Side-chain replacements in a minibinder against sulfite dehydrogenase subunit SorB

Target, the SorB subunit of sulfite dehydrogenase (cytochrome) from Pseudomonadota: MIHSLSRLGAFTAVTFALAAPAAFAQSNDEMLELGREVFLERAEPACGLCHTLADAETDGGIGPILDELQPSTDQVRLAVTLGVGPMQPYTDLSEEEIEALAFYVATVTGGTVSEEEEDAEAAE

Starting binder: SPKAERFINLVEDLFFPGDSSPEARRAVLNSISEERLRRAWRLVFGDEDDFDEFYREFRRRFLQ

All structures and effects on binding described here are computed, and none has been tested by experiment.

(1) The first candidate carries L43→N, in helix 3 of the binder, where leucine lies against target E95, I98 and E99. It ranks far worse than the starting design, which remains the template. The model cannot place it reliably, perhaps because a short polar amide is a poor partner for target I98.

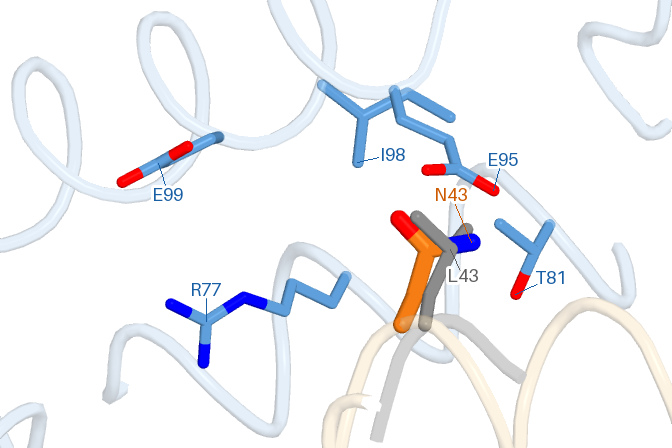
Binder L43→N near target E95, I98 and E99, with the old side chain gray, the new one orange and target residues blue. Throughout, dashed lines are the polar contacts of just the one model drawn; only those that persist from model to model count as bonds in the text.

(2) In P2→S + R39→Y, the proline has no lasting target contact, while the arginine touches target T81 and hydrogen-bonds to the target L93 backbone. This candidate outperforms the template in silico and succeeds it. Y39 rests on target T81 and I98, so a ring may suit this patch better than a flexible charged chain, although S2 could also contribute.

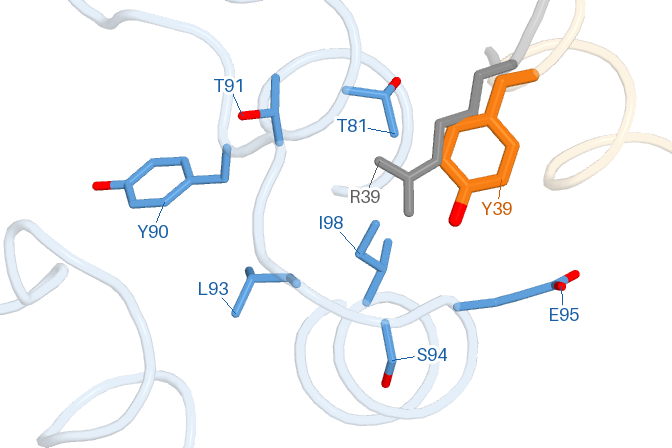
Binder R39→Y near target T81, L93 and I98.

(3) R6→H + E12→W + F62→M changes an arginine paired with target D74 and D119, plus two residues outside the interface. The candidate ranks higher and becomes the template. H6 hydrogen-bonds to target D74, W12 and M62 make no steady target contact, and binder F15 loses target G83. These contacts do not explain the gain.

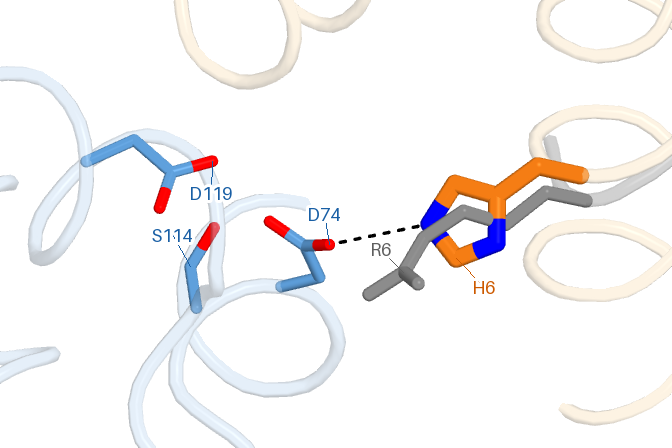
Binder R6→H near target D74 and D119.

(4) F15→Y + R36→P alters a ring resting on target L82 and an arginine that grazes target T81, L82 and P89. The ranking is essentially unchanged, and the template stays. Y15 hydrogen-bonds to the backbone of target L82 and G83, while P36 only brushes that leucine. The replacements may each be neutral or may offset one another.

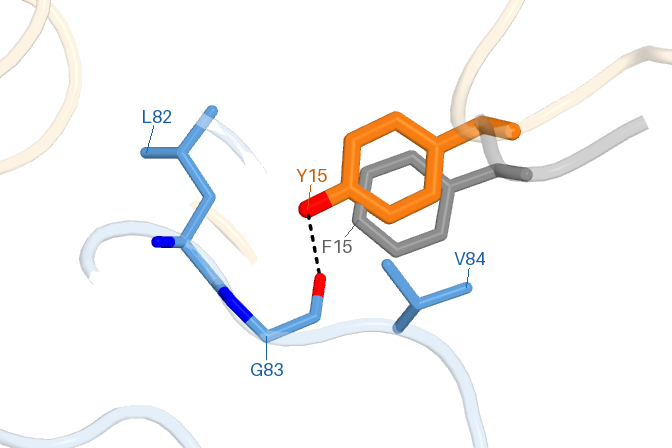
Binder F15→Y near target L82, G83 and V84.

(5) F15→K + F45→Y changes the same ring on target L82 and another that skims target E116. Predicted to bind better, this candidate is the new template. K15 still touches target L82 and hydrogen-bonds to the target backbone at L82 and G83, whose carbonyls plausibly suit its amine. Binder L14 gains target L82, binder R36 bonds to the target T81 backbone, and binder H6 loses its hydrogen bond. Y45 has no steady target partner but may share the credit.

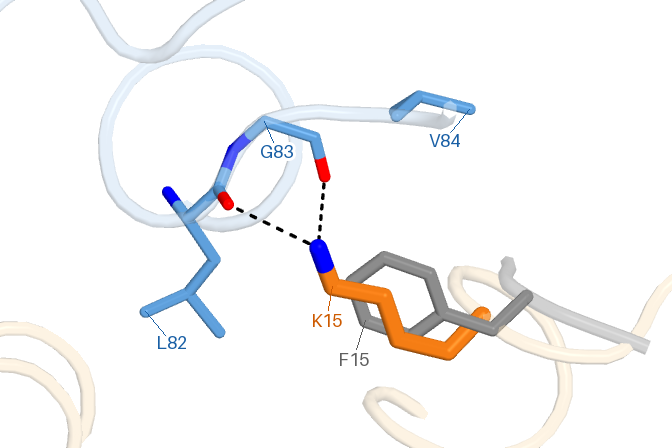
Binder F15→K near target L82, G83 and V84.

(6) In H6→E + L37→M + Y39→R, the histidine lightly touches target D74, the leucine meets target L82, and the tyrosine covers target T81 and E95. The candidate ranks lower and is dropped. E6 finds no partner, M37 keeps target L82, and R39 returns to the target L93 backbone, with several nearby contacts shifting. Loss of the ring or repulsion between E6 and target D74 could be responsible.

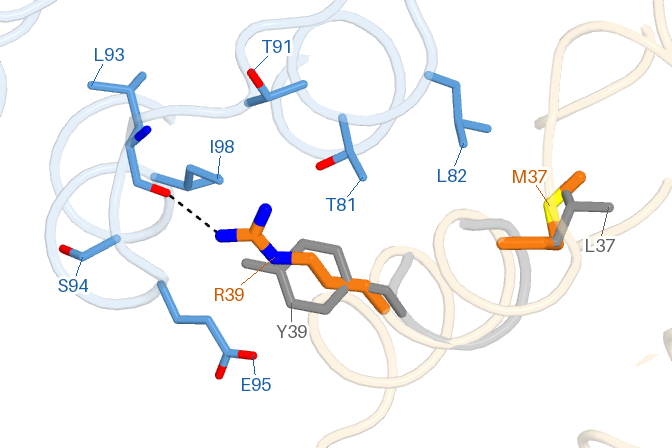
Binder L37→M + Y39→R near target T81, L82, L93 and E95.

(7) L10→Y replaces a helix 1 leucine seated against target D74 and L78. By the model, this candidate is far less likely to bind than the template, so the leucine stays. Y10 keeps only target L78, which binder V44 now also reaches. The site probably accommodates a compact aliphatic group better than a bulky phenol.

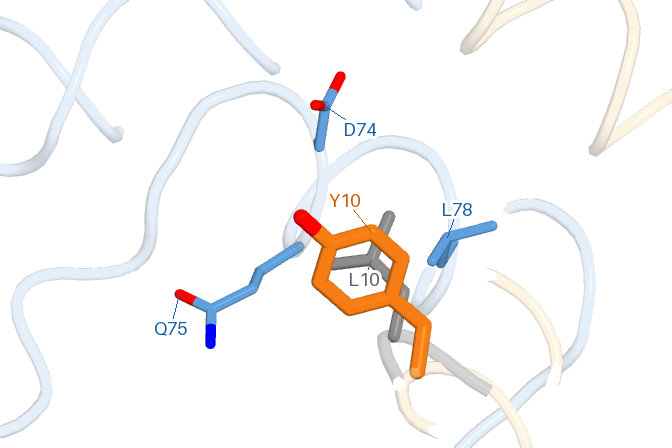
Binder L10→Y near target D74, Q75 and L78.

(8) L10→H + L37→A changes that same leucine on target D74 and L78, along with one on target L82. The pair ranks far lower than the template and is discarded. No dependable binding arrangement emerges. A polar ring at position 10 and a shortened side chain at 37 may both weaken hydrophobic packing.

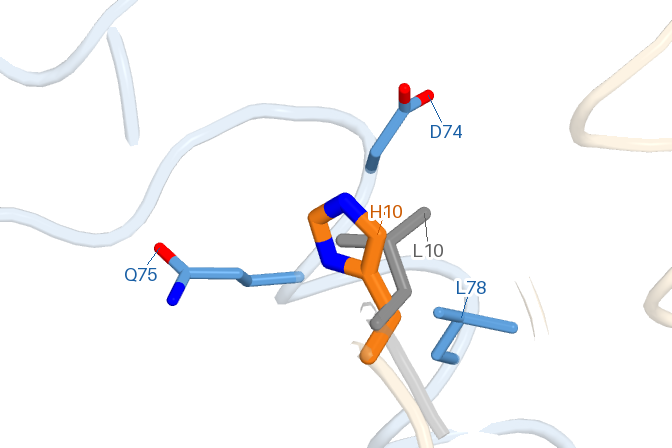
Binder L10→H near target D74, Q75 and L78.

(9) R36→Q + A40→Q replaces an arginine bonded to the target T81 backbone and an alanine against target L82. The candidate underperforms greatly in silico, leaving the template in place. Its position on the target is uncertain. Since position 36 accepts proline in candidate 4 without net loss, crowding at position 40 is the likelier cause, though it is not tested alone.

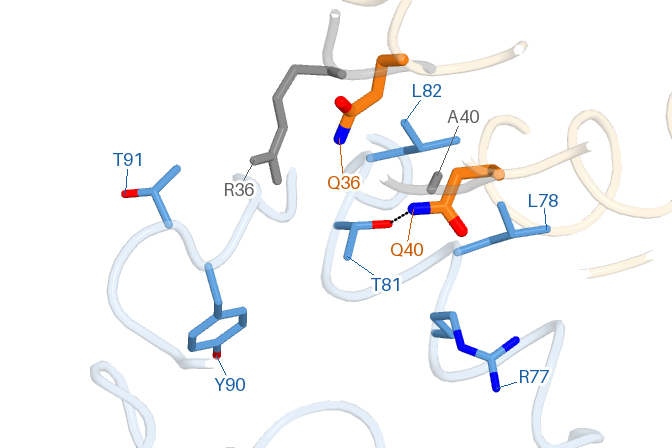
Binder R36→Q + A40→Q near target L78, T81 and L82.

(10) H6→R restores the starting residue where histidine only grazes target D74. The candidate ranks better and becomes the template. R6 forms a salt bridge with that aspartate, probably helped by its reach and positive charge. This isolated replacement suggests that candidate 3 gains from W12, M62 or both, despite its histidine.

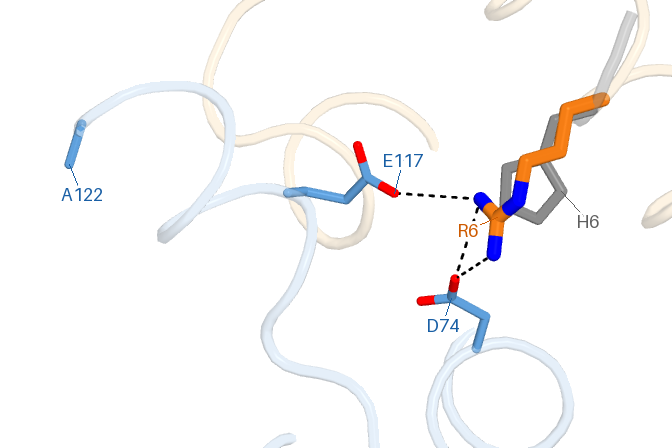
Binder H6→R near target D74, E117 and A122.

(11) Y39→F + Y45→I changes one tyrosine lying on target T81 and E95 and another with no lasting target contact. Predicted binding is far worse, and the template is kept. F39 retains both partners and adds target I98, while I45 stays off the target. Binder V11 and R36 gain contacts, but binder L14 loses target L82. The contacts do not readily explain so large a drop, which may reflect the missing hydroxyl at 39 or a structural role for Y45.

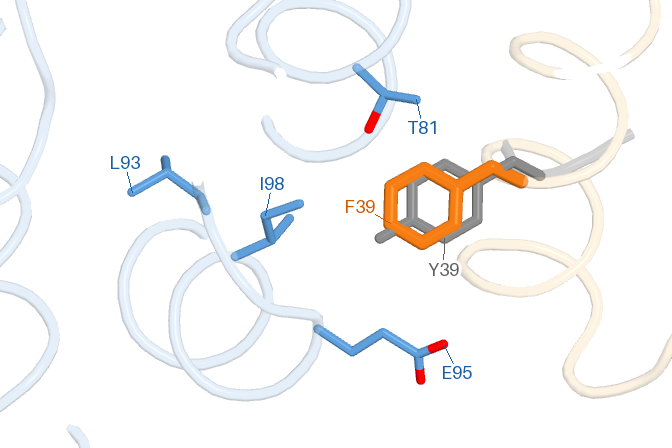
Binder Y39→F near target T81, E95 and I98.

(12) L29→H alters a helix 2 residue that does not engage the target. It ranks about level with the template and is not adopted. H29 also stays clear, which probably explains the tolerance, although binder L10 loses target D74 and binder L37 loses target L82.

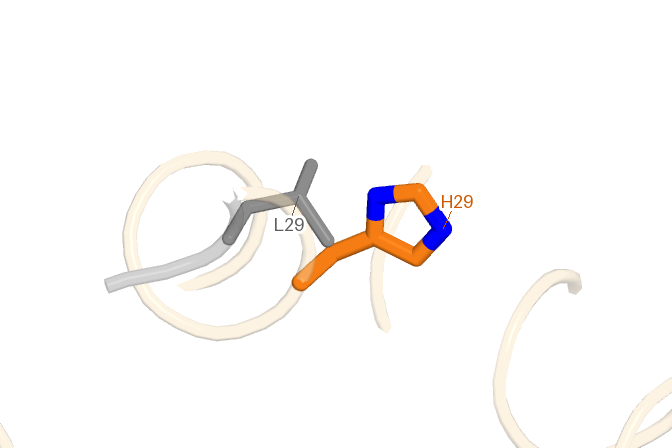
Binder L29→H, with no target residue close enough to draw.

(13) K15→N + Y45→S replaces the lysine bonded to the backbone of target L82 and G83, together with the noncontacting tyrosine. The model finds this candidate much less likely to bind, and the template stands. N15 merely brushes target G85, and S45 has no target partner. Binder L10 and L14 lose contacts as binder I32 and V44 gain others. Asparagine may be too short to reach the carbonyls, though losing Y45 could also matter.

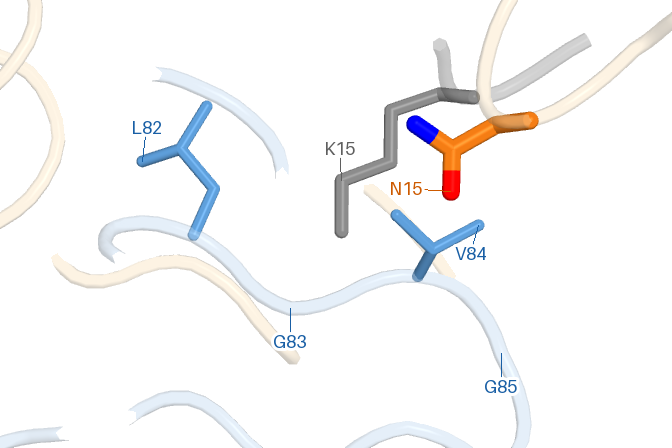
Binder K15→N near target L82, G83, V84 and G85.

(14) L14→F + Y39→E + L43→R changes three interface residues. L14 nestles among target L78, A79, L82 and V84, Y39 covers target T81 and E95, and L43 meets target E95 and I98. The candidate ranks far worse than the template and is set aside. It yields no reliable complex. Excess bulk at 14, an acid beside target E95 and a charge against target I98 are all plausible causes.

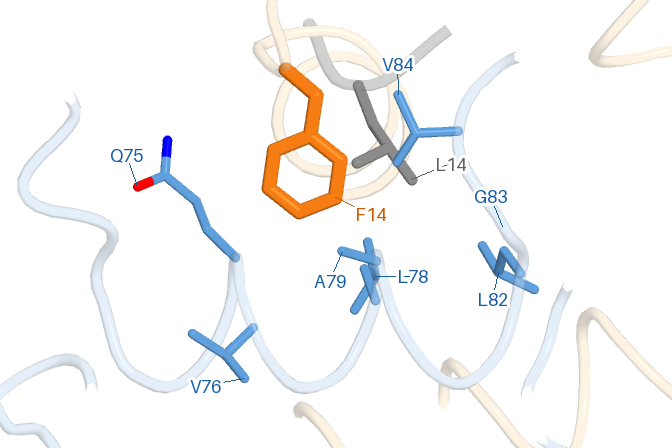
Binder L14→F, laid onto the template's pose, near target L78, A79, L82 and V84.

(15) Of the residues changed by A27→R + Y39→R + Y45→F, only Y39 steadily touches the target, at T81 and E95. This combination underperforms the template in silico and is not kept. R39 again bonds to the target L93 backbone, while binder R36 loses its hydrogen bond and binder L43 gains target E99. Together with candidates 2 and 6, this suggests a preference for tyrosine over arginine at 39, although none isolates it.

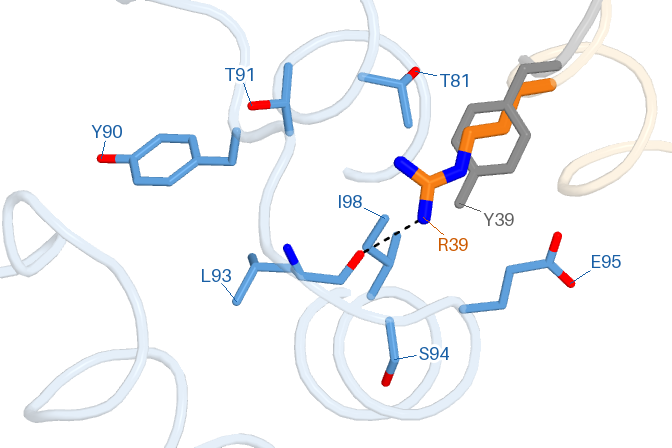
Binder Y39→R near target T81, L93 and E95.

(16) F7→M + K15→Y + Y45→F replaces a ring on target L78, the lysine bonded to target L82 and G83, and the noncontacting tyrosine. The candidate is predicted to bind worse, so the template is unchanged. M7 keeps target L78. Y15 lies on target G83 and V84 but hydrogen-bonds only to the glycine backbone, and binder L14 loses target L82. A looser hold around that target leucine, or the loss of Y45, may account for the decline.

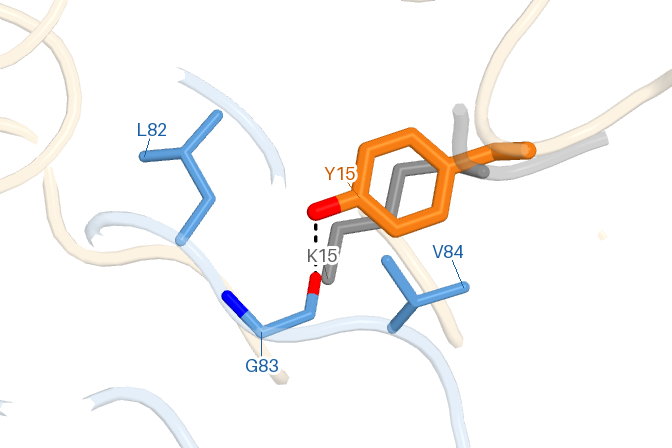
Binder K15→Y near target L82, G83 and V84.

The best design overall is candidate 10, which ranks far higher than the start and has a confidently modeled interface. It carries P2→S + E12→W + F15→K + R39→Y + F45→Y + F62→M.

Final binder: SSKAERFINLVWDLKFPGDSSPEARRAVLNSISEERLRYAWRLVYGDEDDFDEFYREFRRRMLQ

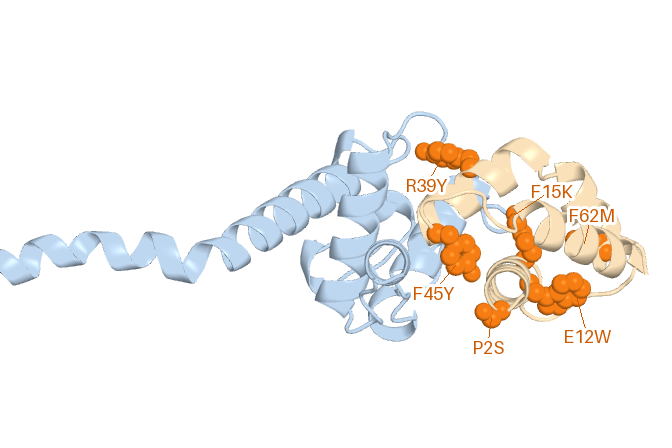
The final complex, with the target pale blue, the binder pale orange and side chains that differ from the start as orange spheres.

The predictions favor a binder whose helices 1 and 3 cover the target's hydrophobic L78, L82 and I98. Binder leucines at 10, 14, 37 and 43 carry this packing, alongside F7, V44 and a small residue at 40. Around them, the model prefers arginine at 6 for target D74, lysine at 15 for the backbone of target L82 and G83, and tyrosine at 39 over target T81 and E95. Binder R36 bonds to the target T81 backbone, and binder R42, never varied, pairs with target E95.

The clearest things to avoid, by the model, are a short polar residue at binder position 43 and a bulky ring at 10. Combined replacements also argue against enlarging 40, shortening 15 or placing a charge at 39. Binder Y45 seems worth keeping despite its lack of steady target contact, since every candidate that removes it ranks lower, though always with other replacements present.